A phenylalanine on one of its helices, with arginines nearby, is the landmark of this site on a ribosomal biogenesis protein from Thermoplasma.

Target: MDEMINKYYEKCLPFSIPYRINTSGDPCQFFRNGSSIDDISTIFRKGSDLCDFRSQIDDSIRLRIREIMPNTTDLVGPKLAMDLLERSRGLRRLAFMPSSSIQMLGAEKALFQALGHGRKNPKYGVIFKFPGLSAINPKARGKIARIIANKVAIAARSDLLGTRIDTKSIREKIEDEIKKAKK

Starting minibinder: QSNAGEYDVKFKDKADQKEFFRLLEIFEELDEKLNEFMDGDGDGSEEALREEEEVKREFERVREQLWELLDRR

A model of the two together, with the target as the first chain:
């Protein structure tokens, strides 16, 4: 969806000069700014409609992912939970995926280069999006990504089995490890 | 880090329930071994690579058995 919005933005950007439309670098704001100008309102309103549609899809996905994966969503948030679900190709697979593979979801190219070639394994893939992980010492990121991946596996199994776990306690432990790694 | 007791899983057949938790413990042990291979520098020997491949195959076998038990739940 973002790629479609960006392509449409690029096609509409030349109108910024003759119509003096503020180009803030935000395609959706650009479309809104130009939507009130009669000569081009139809073109720019369609861009604004794409942005609104993306928001509606994102809201629906966030609601659905929490229903499907309550434990995982509580642990890592809806965006990362959806990323993990998509890349694992389903909750059944995610729930019984090796935790080392969960750690590497989204870094498959670097992982392939490490297998059978003697190179160091990458430290993490999309798990890097976990709040606060990017702000810590790079040397500590691998250890914490491992911890998160292990807890994601536990949460995903609970989601598959229809049970609840104490995600607050687990998340607090992860956040404490992140705080220690900042010092 | 066995987590079998954290899952309140209900099975109609008590034998299936016992087998599920037995296999889950094995699954967690195999997962730990896979983590060790990921962390290890690996000496690149044919024996080390063969051992890693054997653990991966056993992991997949146990996973399929766990899935079959869950399908019968």
């Amino acid at each position: 969806m973002d790629e479609m919005i960006n392509k449409y933005y690029e096609k509409c950007l030349p109108f910024s000069i003759p119509y003096r439309i503020n180009t803030s670098g935000d395609p959706c704001q650009f479309f809104r700014n130009g939507s009130s100008i009669d000569d081009i309102s139809t073109i720019f309103r369609k861009g604004s409609d794409l942005c609104d549609f993306r928001s509606q899809i994102d809201d629906s996905i966030r609601l659905r992912i929490r229903e499907i994966m309550p434990n995982t969503t509580d642990l890592v948030g809806p965006k990362l939970a959806m990323d993990l679900l998509e890349r694992s190709r389903g909750l059944r697979r995610l729930a019984f995926m090796p935790s080392s593979s969960i750690q590497m979801l989204g870094a498959e190219k670097a992982l392939f280069q490490a297998l059978g070639h003697g190179r160091k394994n990458p430290k993490y893939g999309v798990i890097f999006k976990f709040p606060g992980l990017s702000a810590i010492n790079p040397k500590a990121r691998g250890k914490i990504a491992r911890i998160i991946a292990n807890k994601v596996a536990i949460a995903a199994r609970s989601d598959l089995l229809g049970t609840r776990i104490d995600t607050k306690s687990i998340r607090e432990k992860i956040e404490d490890e992140i705080k220690k790694a900042k010092k | 880090q066995s987590n079998a007791g954290e899952y309140d899983v209900k099975f109609k057949d008590k034998a299936d329930q016992k087998e599920f938790f037995r296999l889950l413990e094995i699954f967690e042990e195999l997962d730990e071994k896979l983590n060790e291979f990921m962390d290890g520098d690996g000496d690149g020997s044919e024996e080390a690579l063969r051992e890693e491949e054997e653990v991966k195959r056993e992991f997949e076998r146990v996973r399929e058995q766990l899935w079959e038990l869950l399908d019968r739940r």

Every structure and every effect on binding here is a computational judgment of a modelled interface, not a measurement.

The binder uses two helices and an N-terminal loop. Its second helix gathers around that phenylalanine, the target's F96, its first crosses the target's P98 to S100, and the loop lies along the target's I154 to L161. Swaps are always in the binder, and each variant is compared with the parent sequence, the best design so far.

What follows from D39F in the first helix and F59N in the second?

Prediction: Binding is weaker. F39 reaches the target's S100, Q103 and M104 but gives up the salt bridge to R146, while the small, polar N59 only grazes P98. Either loss could outweigh the new packing.

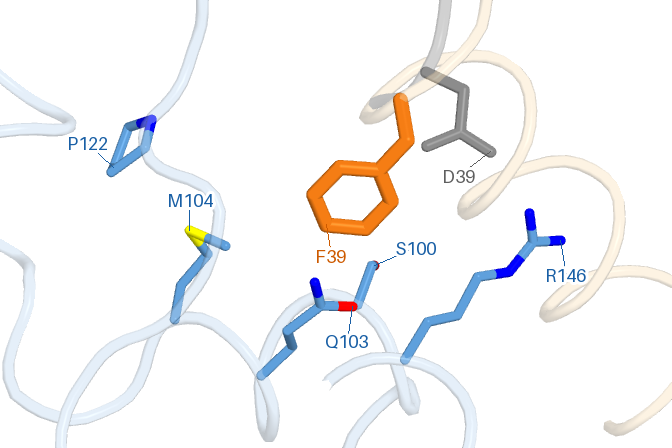
D39F beside target S100, Q103, M104 and R146, with the old side chain gray, the new one orange and target residues blue. Here and below, any dashes link polar atoms that lie close in one sampled model; a bond that most other predictions lack is treated as absent in the text.

How does the binder fare with Y7E in the loop and K56I and F59L in the second helix?

Prediction: The modelled interface deteriorates. Y7 lay against the target's I154, R157, S158 and L161; glutamate holds none of them, and the pose shifts. L59 still meets P98 and position 56 makes no lasting contact, so the missing ring is the likeliest cause.

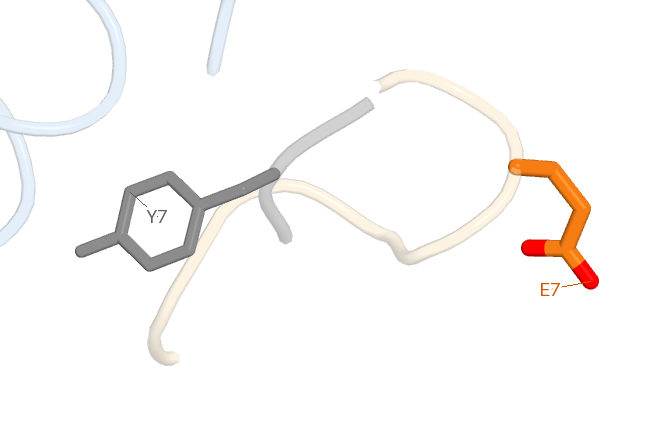
Y7E, with the old binder laid onto the new pose and no target residue near enough to draw.

What if F59L is paired with L24K in the first helix?

Prediction: The variant binds much more weakly. L24 only brushed the target's F96 and R157, but lysine puts a positive charge beside that arginine. Repulsion may explain why the binder's Y7 loses its hydrogen bond to R157 and F27 its packing there. L59 keeps contact with P98.

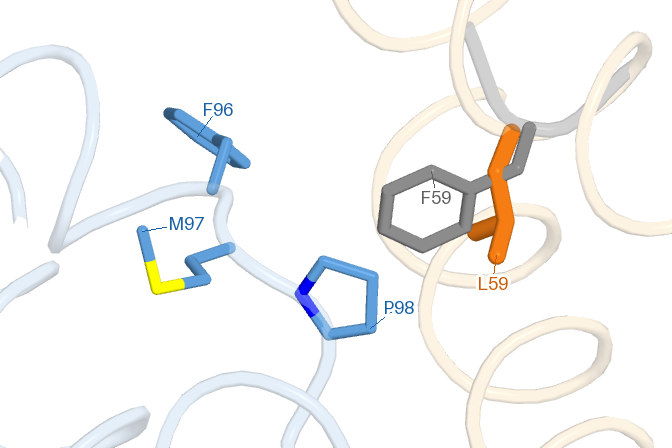
F59L beside target F96, M97 and P98.

What do two new acids, N35E and W67D, bring?

Prediction: They impair binding. E35 stays against the target's R146 but loses the hydrogen bond to the S100 backbone. D67 forms a salt bridge with R92, perhaps a poor trade for a ring that covered both R92 and F96.

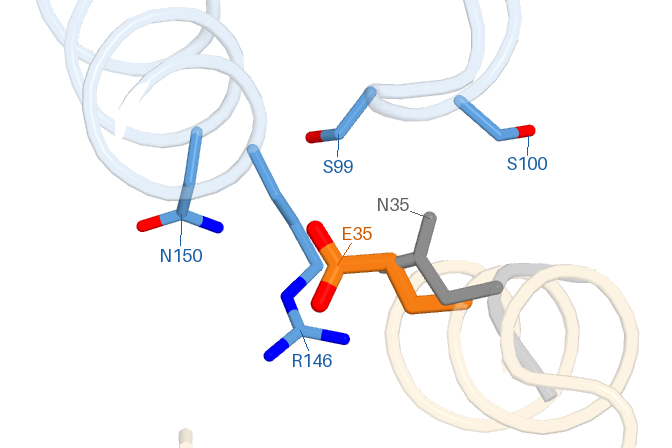
N35E beside target S99, S100, R146 and N150.

How do L24V, N35P and R63I affect the complex?

Prediction: The interface deteriorates severely, and no reliable pose emerges. Proline may disrupt the first helix, and isoleucine cannot supply R63's hydrogen bond to the target's F96 backbone, but there are no contacts to test these ideas against.

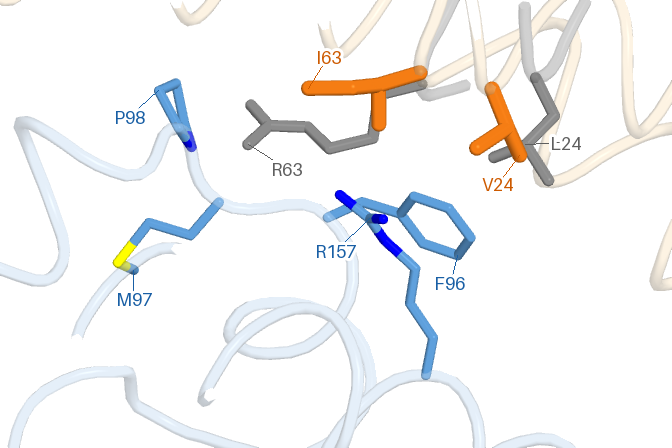
R63I and L24V near target F96, M97, P98 and R157.

What comes of combining D31N and L34K in the first helix with F59L?

Prediction: Binding weakens. N31 keeps the hydrogen bonds to the target's S99 but loses its packing on P98 and S99. K34 still lies on P98 and adds hydrogen bonds to S100 and S101, while the binder's Y7 loses its bond to R157. No single swap can be blamed.

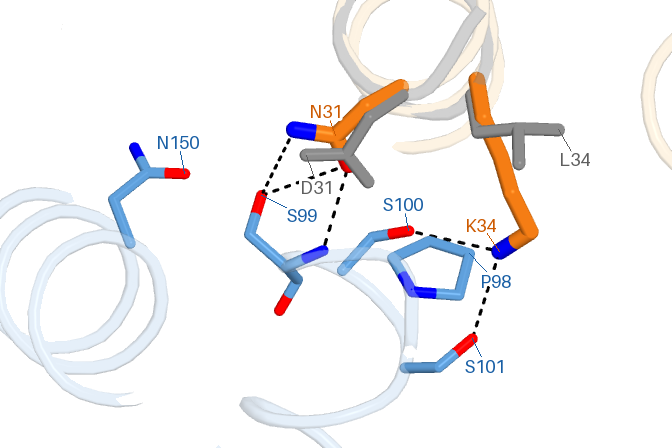
D31N and L34K beside target P98, S99, S100 and S101.

Do the charge-preserving swaps E6D, D71E and R73K matter?

Prediction: Binding is essentially unchanged. E71 maintains the salt bridge to the target's R92, suggesting that either acid serves. Positions 6 and 73 had only glancing contacts to lose.

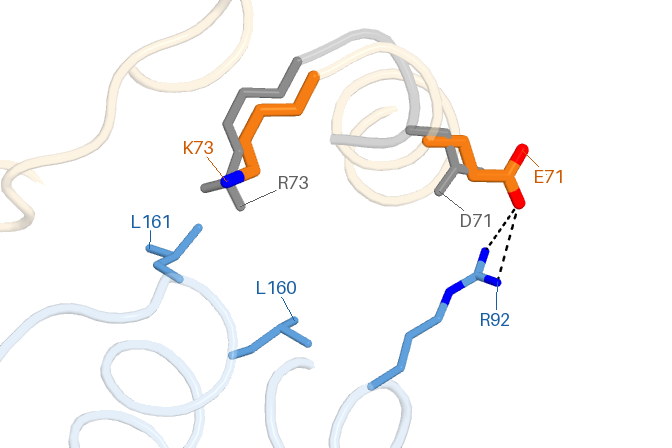
D71E and R73K beside target R92, L160 and L161.

Where do F20Y, L24G and L66I lead?

Prediction: Binding is greatly impaired. I66 still meets the target's F96 and Y20 remains peripheral, but G24 loses touch, and the binder's Y7 no longer packs against R157, S158 or L161. Glycine may loosen the first helix and unsettle the neighboring loop.

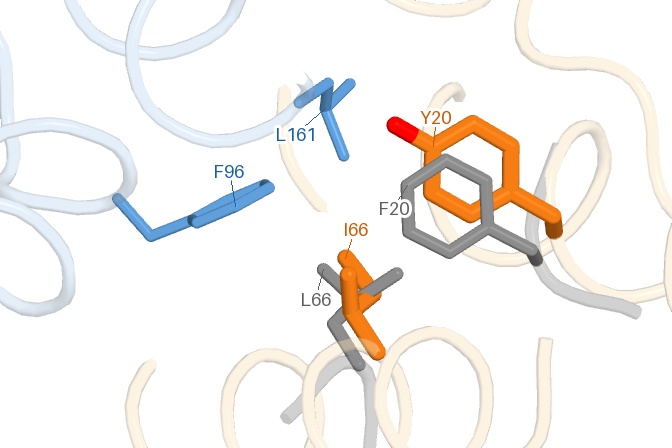
L66I and F20Y near target F96 and L161.

What happens with N3E and D71T, at opposite ends of the binder?

Prediction: The variant binds far more weakly. E3 stays on the target's I154 and gains a salt bridge to K151, while T71 loses the one to R92. The acid at 71 may be important, although the two swaps are not separated.

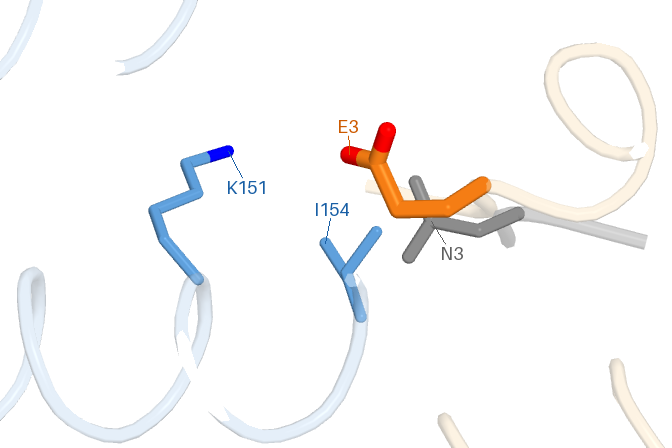
N3E beside target K151 and I154.

What is the effect of Y7D, L34F and N35H?

Prediction: The modelled interface worsens. F34 retains the target's P98, and H35 hydrogen-bonds to S99 and R146. D7, however, loses the tyrosine's contacts, as E7 did, which suggests that an acid cannot replace the ring even near R157.

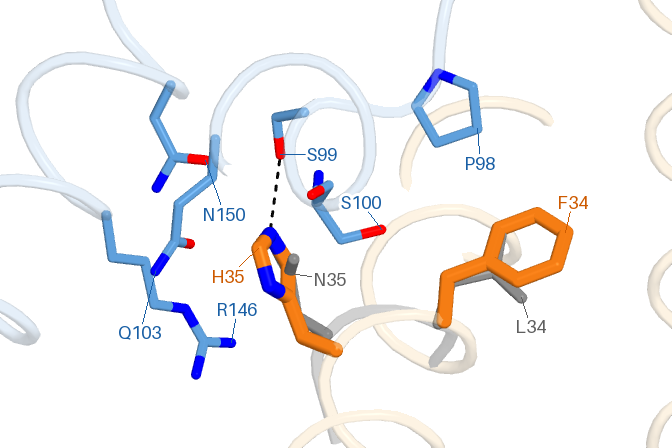
N35H and L34F beside target P98, S99, S100 and R146.

How does N35Y fare alongside E6D?

Prediction: Binding stays about level. Y35 spreads over the target's S99, S100 and R146 and hydrogen-bonds to Q103, perhaps just offsetting the lost bond to the S100 backbone. D6 remains marginal.

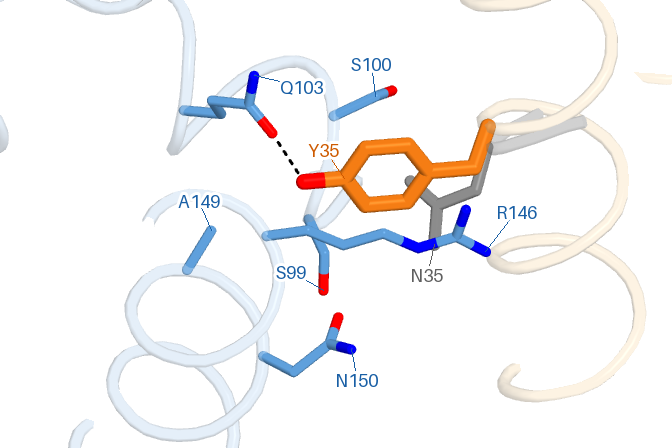
N35Y beside target S99, S100, Q103 and R146.

What about F20L with R73K?

Prediction: These swaps impair binding. L20 loses a light touch on the target's L161, which K73 still skims. Since R73K appeared in a neutral variant, F20L is the likelier cause, though such faint contacts explain little.

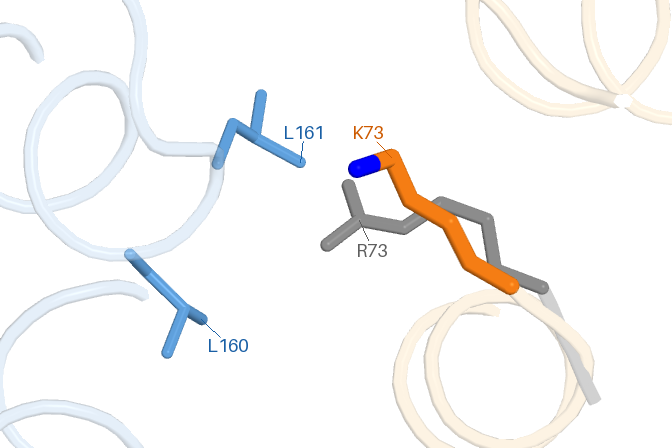
R73K beside target L160 and L161.

How does the binder respond to D8E, N35D and R63Y?

Prediction: Binding is far weaker, with no dependable pose. D8 only grazed the target's T163, whereas N35 and R63 both hydrogen-bonded to its backbone. Both variants that replace these two together lose the pose, but the cause remains uncertain.

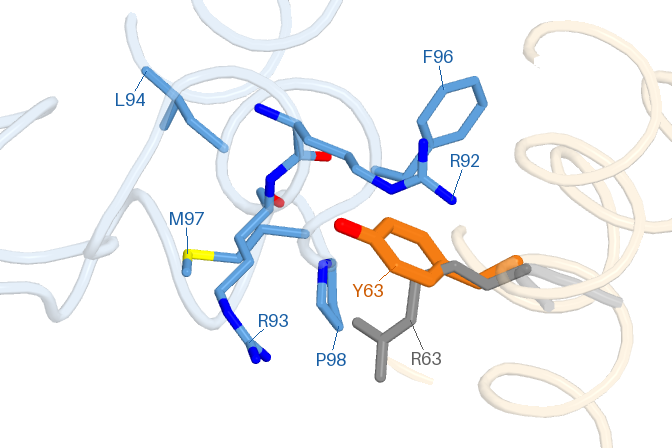
R63Y near target R92, F96 and P98, with the variant laid onto the earlier pose.

What do D8S in the loop and M38D in the first helix do?

Prediction: There is no appreciable change. D38 trades packing on the target's S100 and M104 for a hydrogen bond to S100, and S8 still grazes T163. Methionine appears dispensable here.

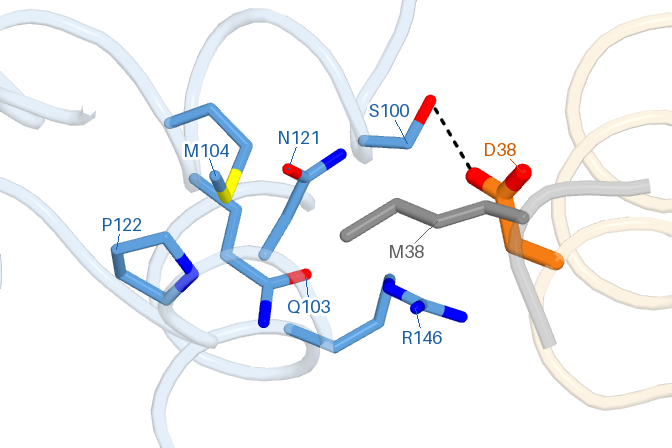
M38D beside target S100, Q103 and M104.

What results from M38F together with W67Y?

Prediction: The variant binds more tightly and becomes the parent sequence. F38 keeps the target's S100 and M104, extends to L111 and N121, and makes a backbone hydrogen bond with N121. Y67 preserves ring packing on R92 and F96, and the binder's R73 gains a hydrogen bond to the L161 backbone. Broader coverage by F38 is a plausible reason, but neither swap is tested alone.

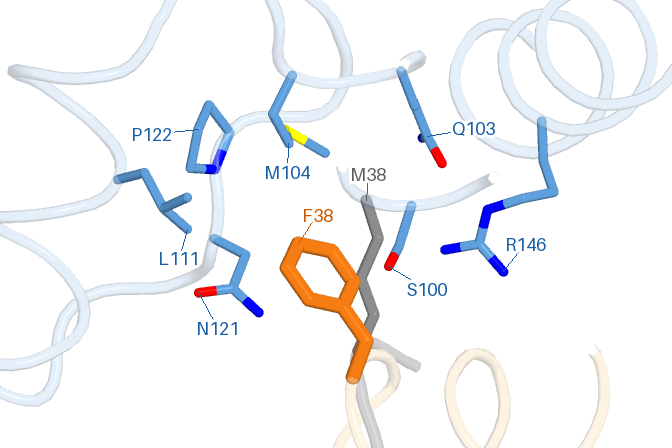
M38F beside target S100, M104, L111 and N121.

With F38 and Y67 in place, what do E6L, N35F and E36D do?

Prediction: The modelled interface improves, and all three swaps are kept. N35 touched only the target's R146 in this parent; F35 also covers S99, S100 and Q103. D36 forms a salt bridge to R146 that E36 lacked, and the binder's E32 gains one too. L6 hardly touches the target, and F38 loses its bond to N121. As N35Y brought no gain earlier, the acids may share the credit.

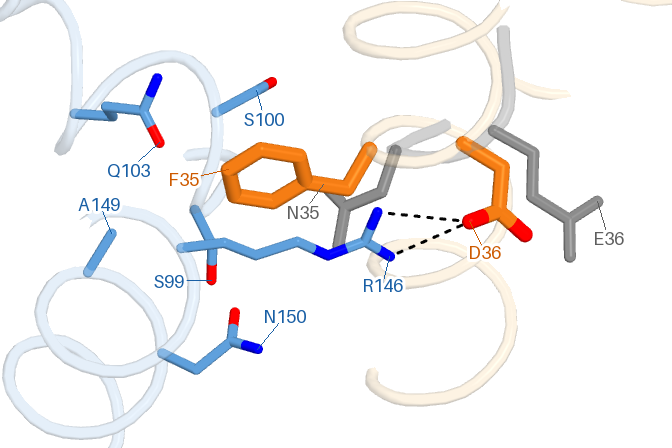
N35F and E36D beside target S99, S100, Q103 and R146.

This variant is the best overall, carrying E6L, N35F, E36D, M38F and W67Y. It is predicted to bind much more tightly than the start, with a confidently modelled interface.

Final minibinder: QSNAGLYDVKFKDKADQKEFFRLLEIFEELDEKLFDFFDGDGDGSEEALREEEEVKREFERVREQLYELLDRR

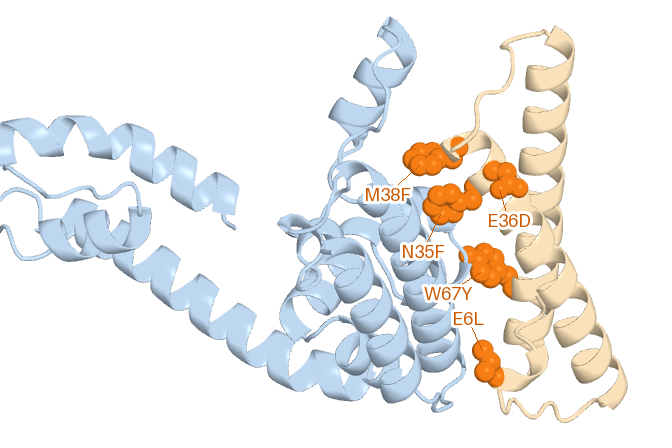
The final complex, with the target pale blue, the binder pale orange and the changed side chains as orange spheres.

The predictions favor a binder that surrounds the target's F96 with nonpolar side chains, here F27, L66, L70 and a ring at 67, while R63 hydrogen-bonds to its backbone. L34 and F59 cover the target's P98, D31 bonds to S99, and phenylalanines at 35 and 38 span the surface from S99 to M104. In the loop, they favor tyrosine at 7, lying across the target's I154 to L161.

The target's arginines call for acids: binder position 71 for R92, 28 for R157, and 32, 36 and 39 for R146. Although these lessons come from combined swaps, the predictions argue against acids replacing the rings at 7 or 67, a positive charge at 24, glycine or proline within the first helix, and removing R63 or the acids at 39 and 71.